Nanobody design against small ribosomal subunit protein bS6

A sheet face with an exposed edge poses a mixed chemical problem: a binder has to cover hydrophobic side chains while accommodating the charges and backbone groups around them. Here that surface belongs to small ribosomal subunit protein bS6 from Desulfuromonadales, and the binder is a 126-residue nanobody. All structures and binding outcomes are computational estimates, and none has been measured.

Target sequence: MRTYENIMIVHPDKVADEYNAVVEKFKGVLTDLNANLLKVDEWGVRKLAYPVKKQGRGSYVLTVFEADPTIIDEYERRLRLDEAVIKFQTVLLEKGFVEEAAAAAEEGANAEEEE

Starting nanobody: QVQLQESGGGLVQAGGSLRLSCAASGSVSRILYTGWYRQAPGKEREFVAGIIRSYFPDYADSVKGRFTISRDNAKNTVYLQMNSLKPEDTAVYYCAVILSGKTGEGEIQISDYDYWGQGTQVTVSS

Numbering runs sequentially along each chain, without an antibody scheme. Swaps are always in the binder, and each variant is compared with the parent sequence, the best design up to that point. At the start, CDR2 covers the sheet around target I7, while CDR1 and CDR3 gather around target W43.

G104D/E107Q, in CDR3, ranks worse. In the parent, binder G104 skims the target from W43 to R46, and binder E107 rests against target K47. The variant yields no reliable bound structure, so contacts cannot explain the loss, though an aspartate may fit poorly so near the strand edge.

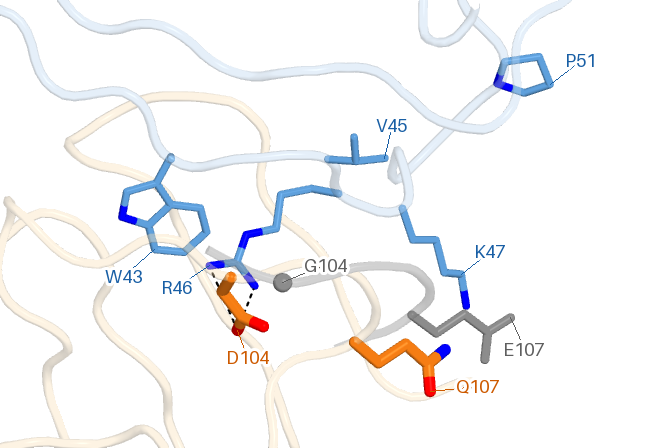
G104D/E107Q near target W43, V45, R46 and K47, with old side chains gray, new ones orange and the target blue. Throughout, dashed lines are the polar contacts of just the one model drawn; some don't hold up in repeat predictions, and the text doesn't count them.

D58W/S100W also ranks worse. In CDR2, W58 lies against target L48, A49 and V52 but lacks the aspartate's hydrogen bond to the target Y50 backbone. In CDR3, W100 keeps target D41 and reaches L62. The binder moves, and its S29 loses a backbone hydrogen bond to target K39, suggesting that the added bulk disturbs the fit.

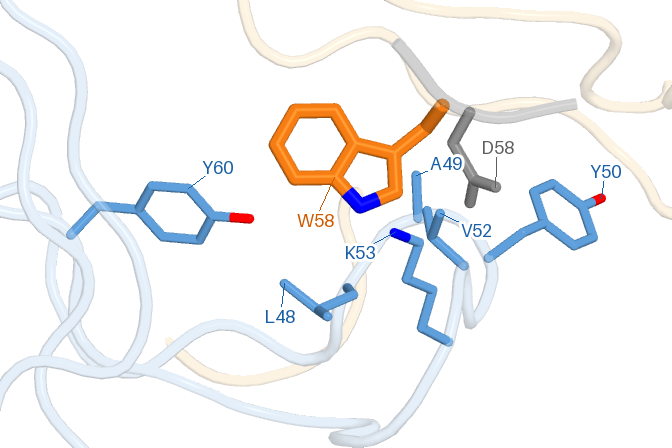
D58W beside target L48, A49, Y50 and V52.

With G104A/E107A, the design ranks worse. Binder A107 still meets target K47, and A104 only grazes target V45 and R46. The pose changes, taking binder Y33 and I98 off target W43 and binder S100 off target D41. Even a methyl group may be awkward at 104, but the second swap prevents firm attribution.

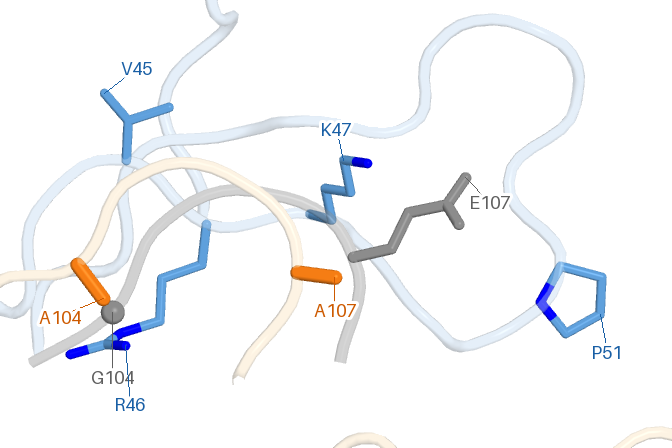
G104A/E107A near target V45, R46 and K47.

S100Y/I108Y ranks below the parent. Binder Y100 loses target D41 and finds no lasting partner. Binder I108 sits on target W43 and L48, whereas Y108 lies along target K47 to A49 and hydrogen-bonds to that backbone. Binder Y33 and I98 also leave W43 as the nanobody repositions, so the new bonds may not repay uncovering the tryptophan.

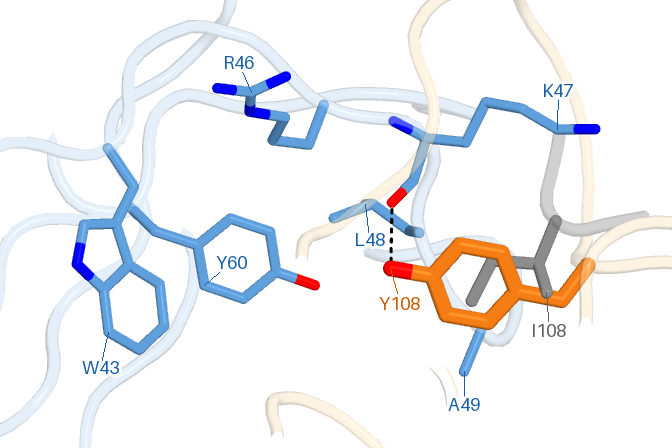
I108Y among target W43, K47, L48 and A49.

Y55F/T103K ranks far better and becomes the parent sequence. Dropping the hydroxyl at CDR2 position 55 costs a hydrogen bond to target E5, but the ring retains target E5, I7, Q89 and V91 and adds N6, L62 and T90. In CDR3, T103 hardly reaches the target, while K103 lies along target E42, W43 and G44 and forms a salt bridge with E42. Closer nonpolar packing and the new charge pair are both plausible contributors.

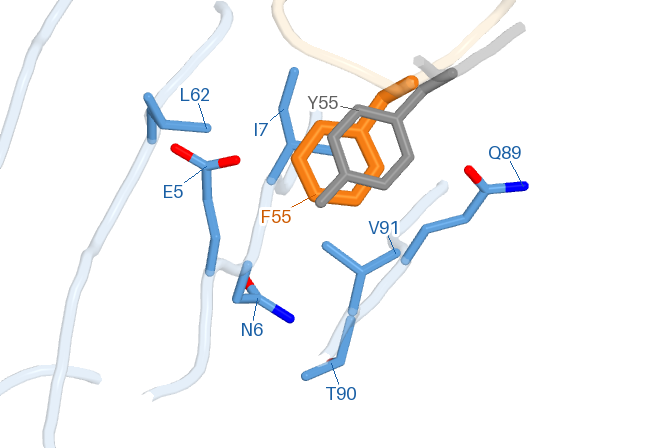
Y55F against target E5, N6, I7, L62, Q89, T90 and V91.

E105D/I110E ranks about level, and the parent is kept. Either acid at binder position 105 just brushes target V45 and R46, and neither residue at 110 holds a contact. Both CDR3 side chains seem peripheral.

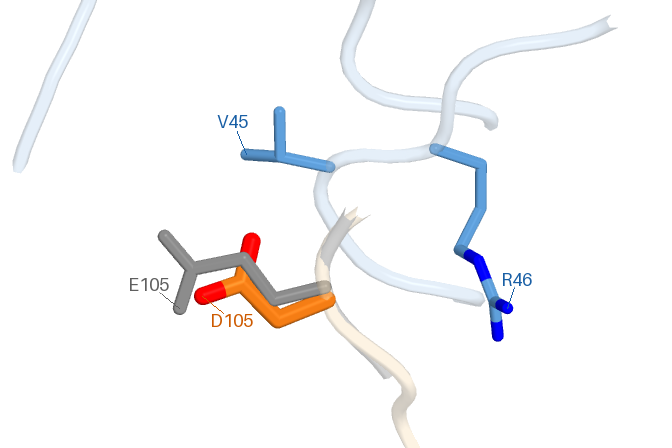
E105D near target V45 and R46.

K103S/E105G ranks worse. Serine at 103 gives up the lysine's packing and its salt bridge to target E42, while glycine at 105 remains as marginal as the glutamate. This points to a useful role for binder K103, although the extra glycine could also loosen the loop.

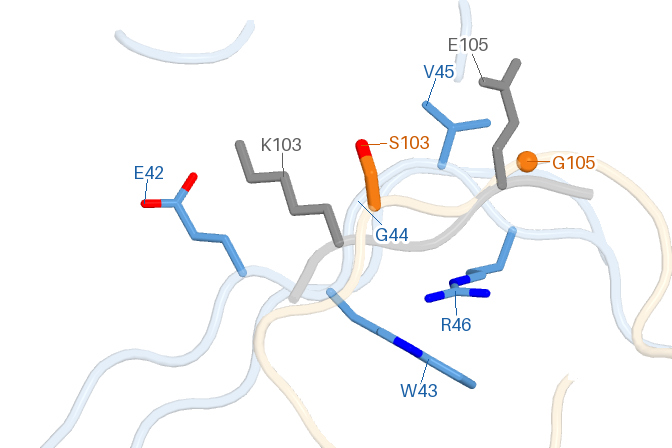
K103S/E105G along target E42, W43, G44, V45 and R46.

I32L's reverse, L32I, paired with I108V, ranks better, and both swaps carry forward. In CDR1, the parent's L32 touches target W43, while I32 also reaches target L62, as binder I52 now does. The shorter V108 releases target L48 but stays on W43. These small changes of shape may let the hydrophobic cluster settle more snugly.

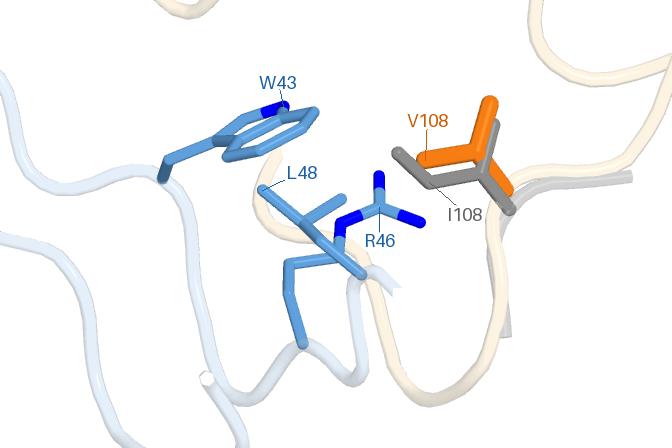
I108V beside target W43, R46 and L48.

E105D/G106F ranks far worse. Binder G106 makes backbone hydrogen bonds with target V45 and K47. Phenylalanine loses them and contacts target R57, while binder D105 takes over pairing with K47. The binder shifts, pulling its I32 from target L62 and its Y33 from target W43. Since E105D was tolerated earlier, losing the glycine is the likelier cause.

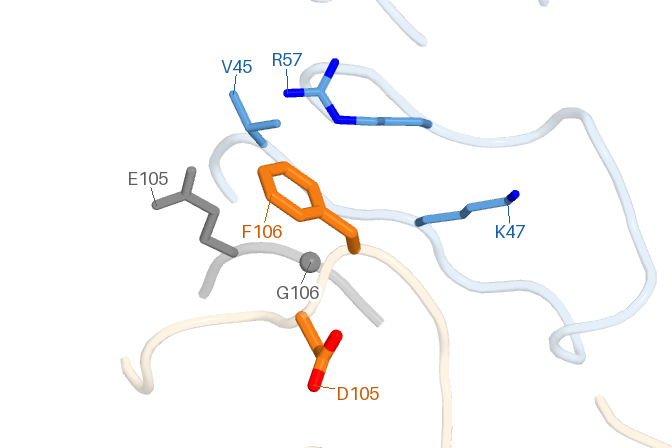
E105D/G106F near target V45, K47 and R57.

For I32S/I52T, the ranking is again far worse. Both binder isoleucines cover target W43 and L62, and I52 in CDR2 also meets target I7, L48 and Y60. No dependable pose emerges for the variant. Smaller, polar side chains presumably leave this hydrophobic patch poorly filled.

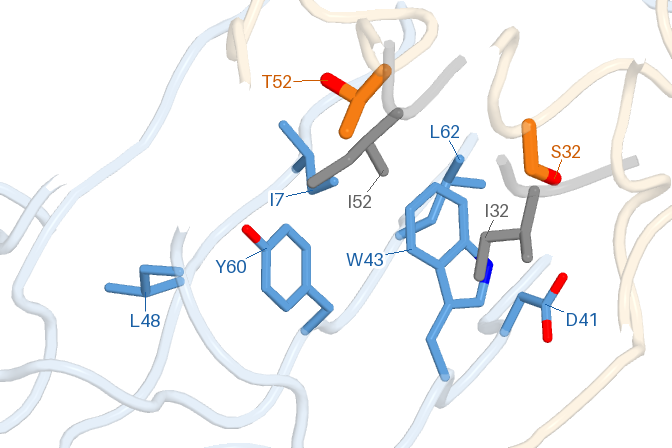
I32S/I52T around target I7, W43, L48, Y60 and L62.

R53H/S100K ranks far below the parent. In CDR2, histidine replaces the arginine's salt bridge to target E5 with a hydrogen bond and trades target L62 for W43. Binder K100 gains a salt bridge to target D41, but the pose moves and binder S29 loses its backbone bonds to target K39 and E100. The new charge pair apparently cannot offset these losses.

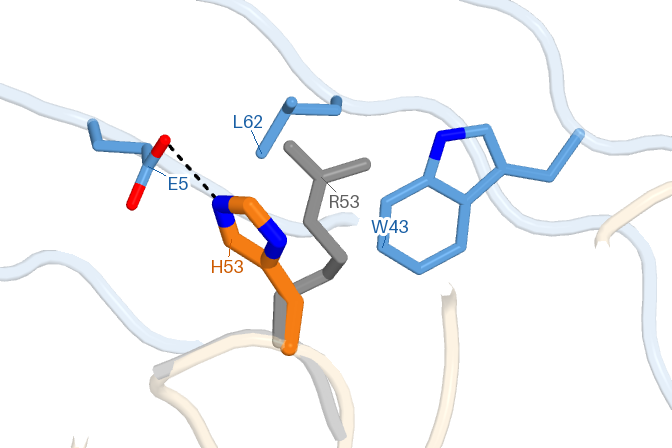
R53H near target E5, W43 and L62, with the old binder laid onto the new pose.

G104S/E105I ranks far worse. In this parent, binder G104 pairs through its backbone with target W43 and V45. Serine instead hydrogen-bonds to target R46, and binder I105 scarcely touches the target. The salt bridge from binder K103 to target E42 also disappears. Every replacement of G104 comes in a losing pair, suggesting that the loop needs glycine's small size or backbone freedom.

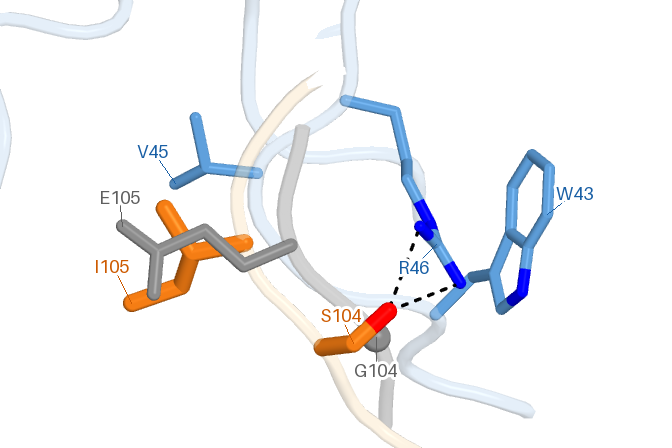
G104S/E105I beside target W43, V45 and R46.

With F56W/V108T, the design ranks far worse. In CDR2, tryptophan keeps target I7, I9 and K87 and hydrogen-bonds to Q89, but exchanges Y60 for F88. Binder T108 leaves target W43 to bond with the K47 backbone. The nanobody shifts and its S29 loses target K39 and E100. An oversized ring, a polar group beside W43, or both could be responsible.

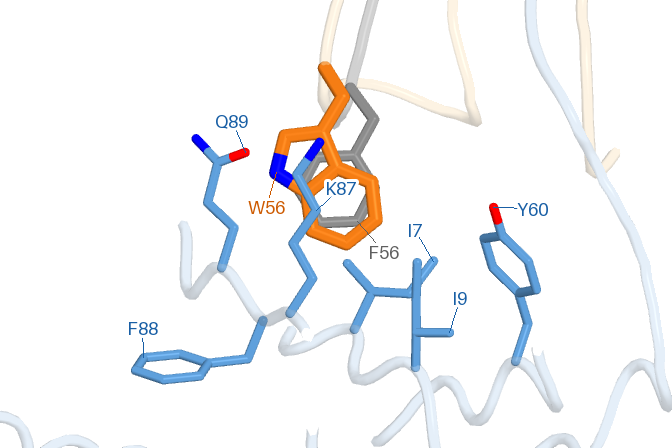
F56W among target I7, I9, Y60, K87, F88 and Q89.

I32S/F56L likewise ranks far worse. Binder S32 hydrogen-bonds to target D41 and still touches W43, but no longer reaches L62. Binder L56 keeps target I7, Y60 and K87 while losing I9 and Q89, and binder V108 comes off target W43. Thinner hydrophobic cover is a likely explanation.

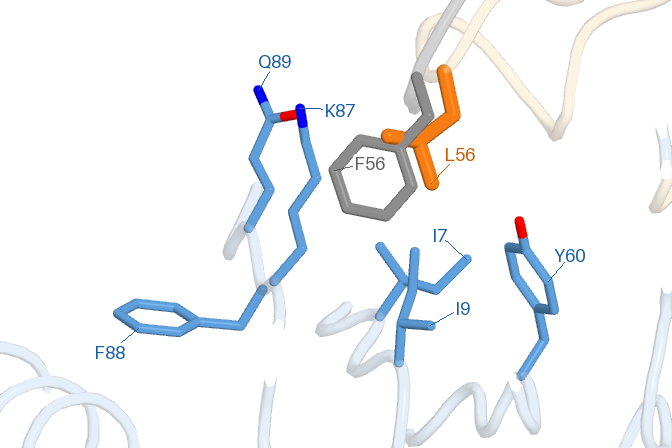
F56L among target I7, I9, Y60, K87 and Q89.

I32L/E107P ranks worse. Restored to leucine, binder position 32 holds target W43 but misses L62. Proline at 107 only grazes target K47, where the glutamate packs, and binder S29 loses its bonds to target K39 and E100. This fits a preference for isoleucine, though proline may also constrain CDR3.

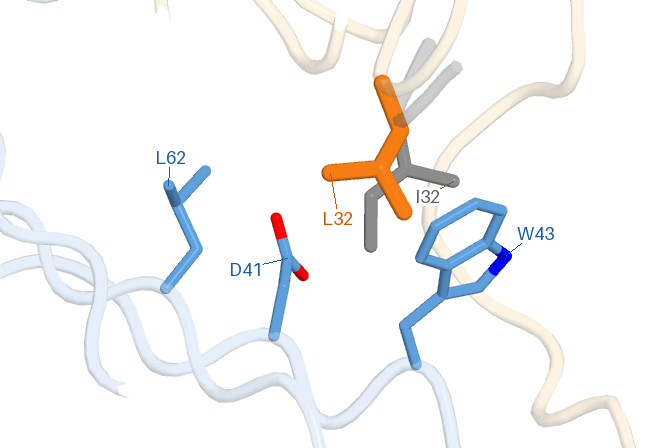
I32L near target D41, W43 and L62.

The best design overall carries L32I/Y55F/T103K/I108V. It ranks far better than the start, and its interface is predicted with confidence.

Final nanobody: QVQLQESGGGLVQAGGSLRLSCAASGSVSRIIYTGWYRQAPGKEREFVAGIIRSFFPDYADSVKGRFTISRDNAKNTVYLQMNSLKPEDTAVYYCAVILSGKKGEGEVQISDYDYWGQGTQVTVSS

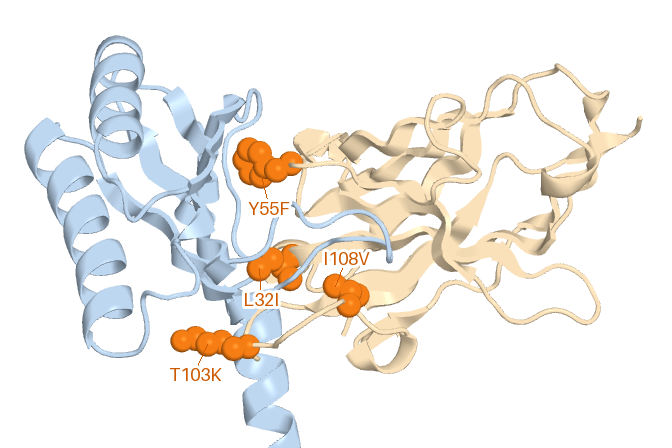
The final complex, with the target pale blue, the binder pale orange and side chains that differ from the start as orange spheres.

Because the swaps come in pairs, preferences at single positions remain inferences. The predictions favor compact hydrophobic cover of target W43 and L62, with binder I32 and I52 on both and Y33 and V108 on the tryptophan. They favor phenylalanines at binder 55 and 56 over the sheet around target I7, and glycines at 104 and 106 to pair with the target backbone from W43 to K47. Around this core, binder R53, K103 and D112 complement target E5, E42 and R46, respectively, while binder S29 bonds to target K39 and E100. The models disfavor polar replacements in the hydrophobic cluster, side chains at the two glycines, long or bulky residues at binder 100, and new contacts gained by moving the nanobody out of its fit around target W43.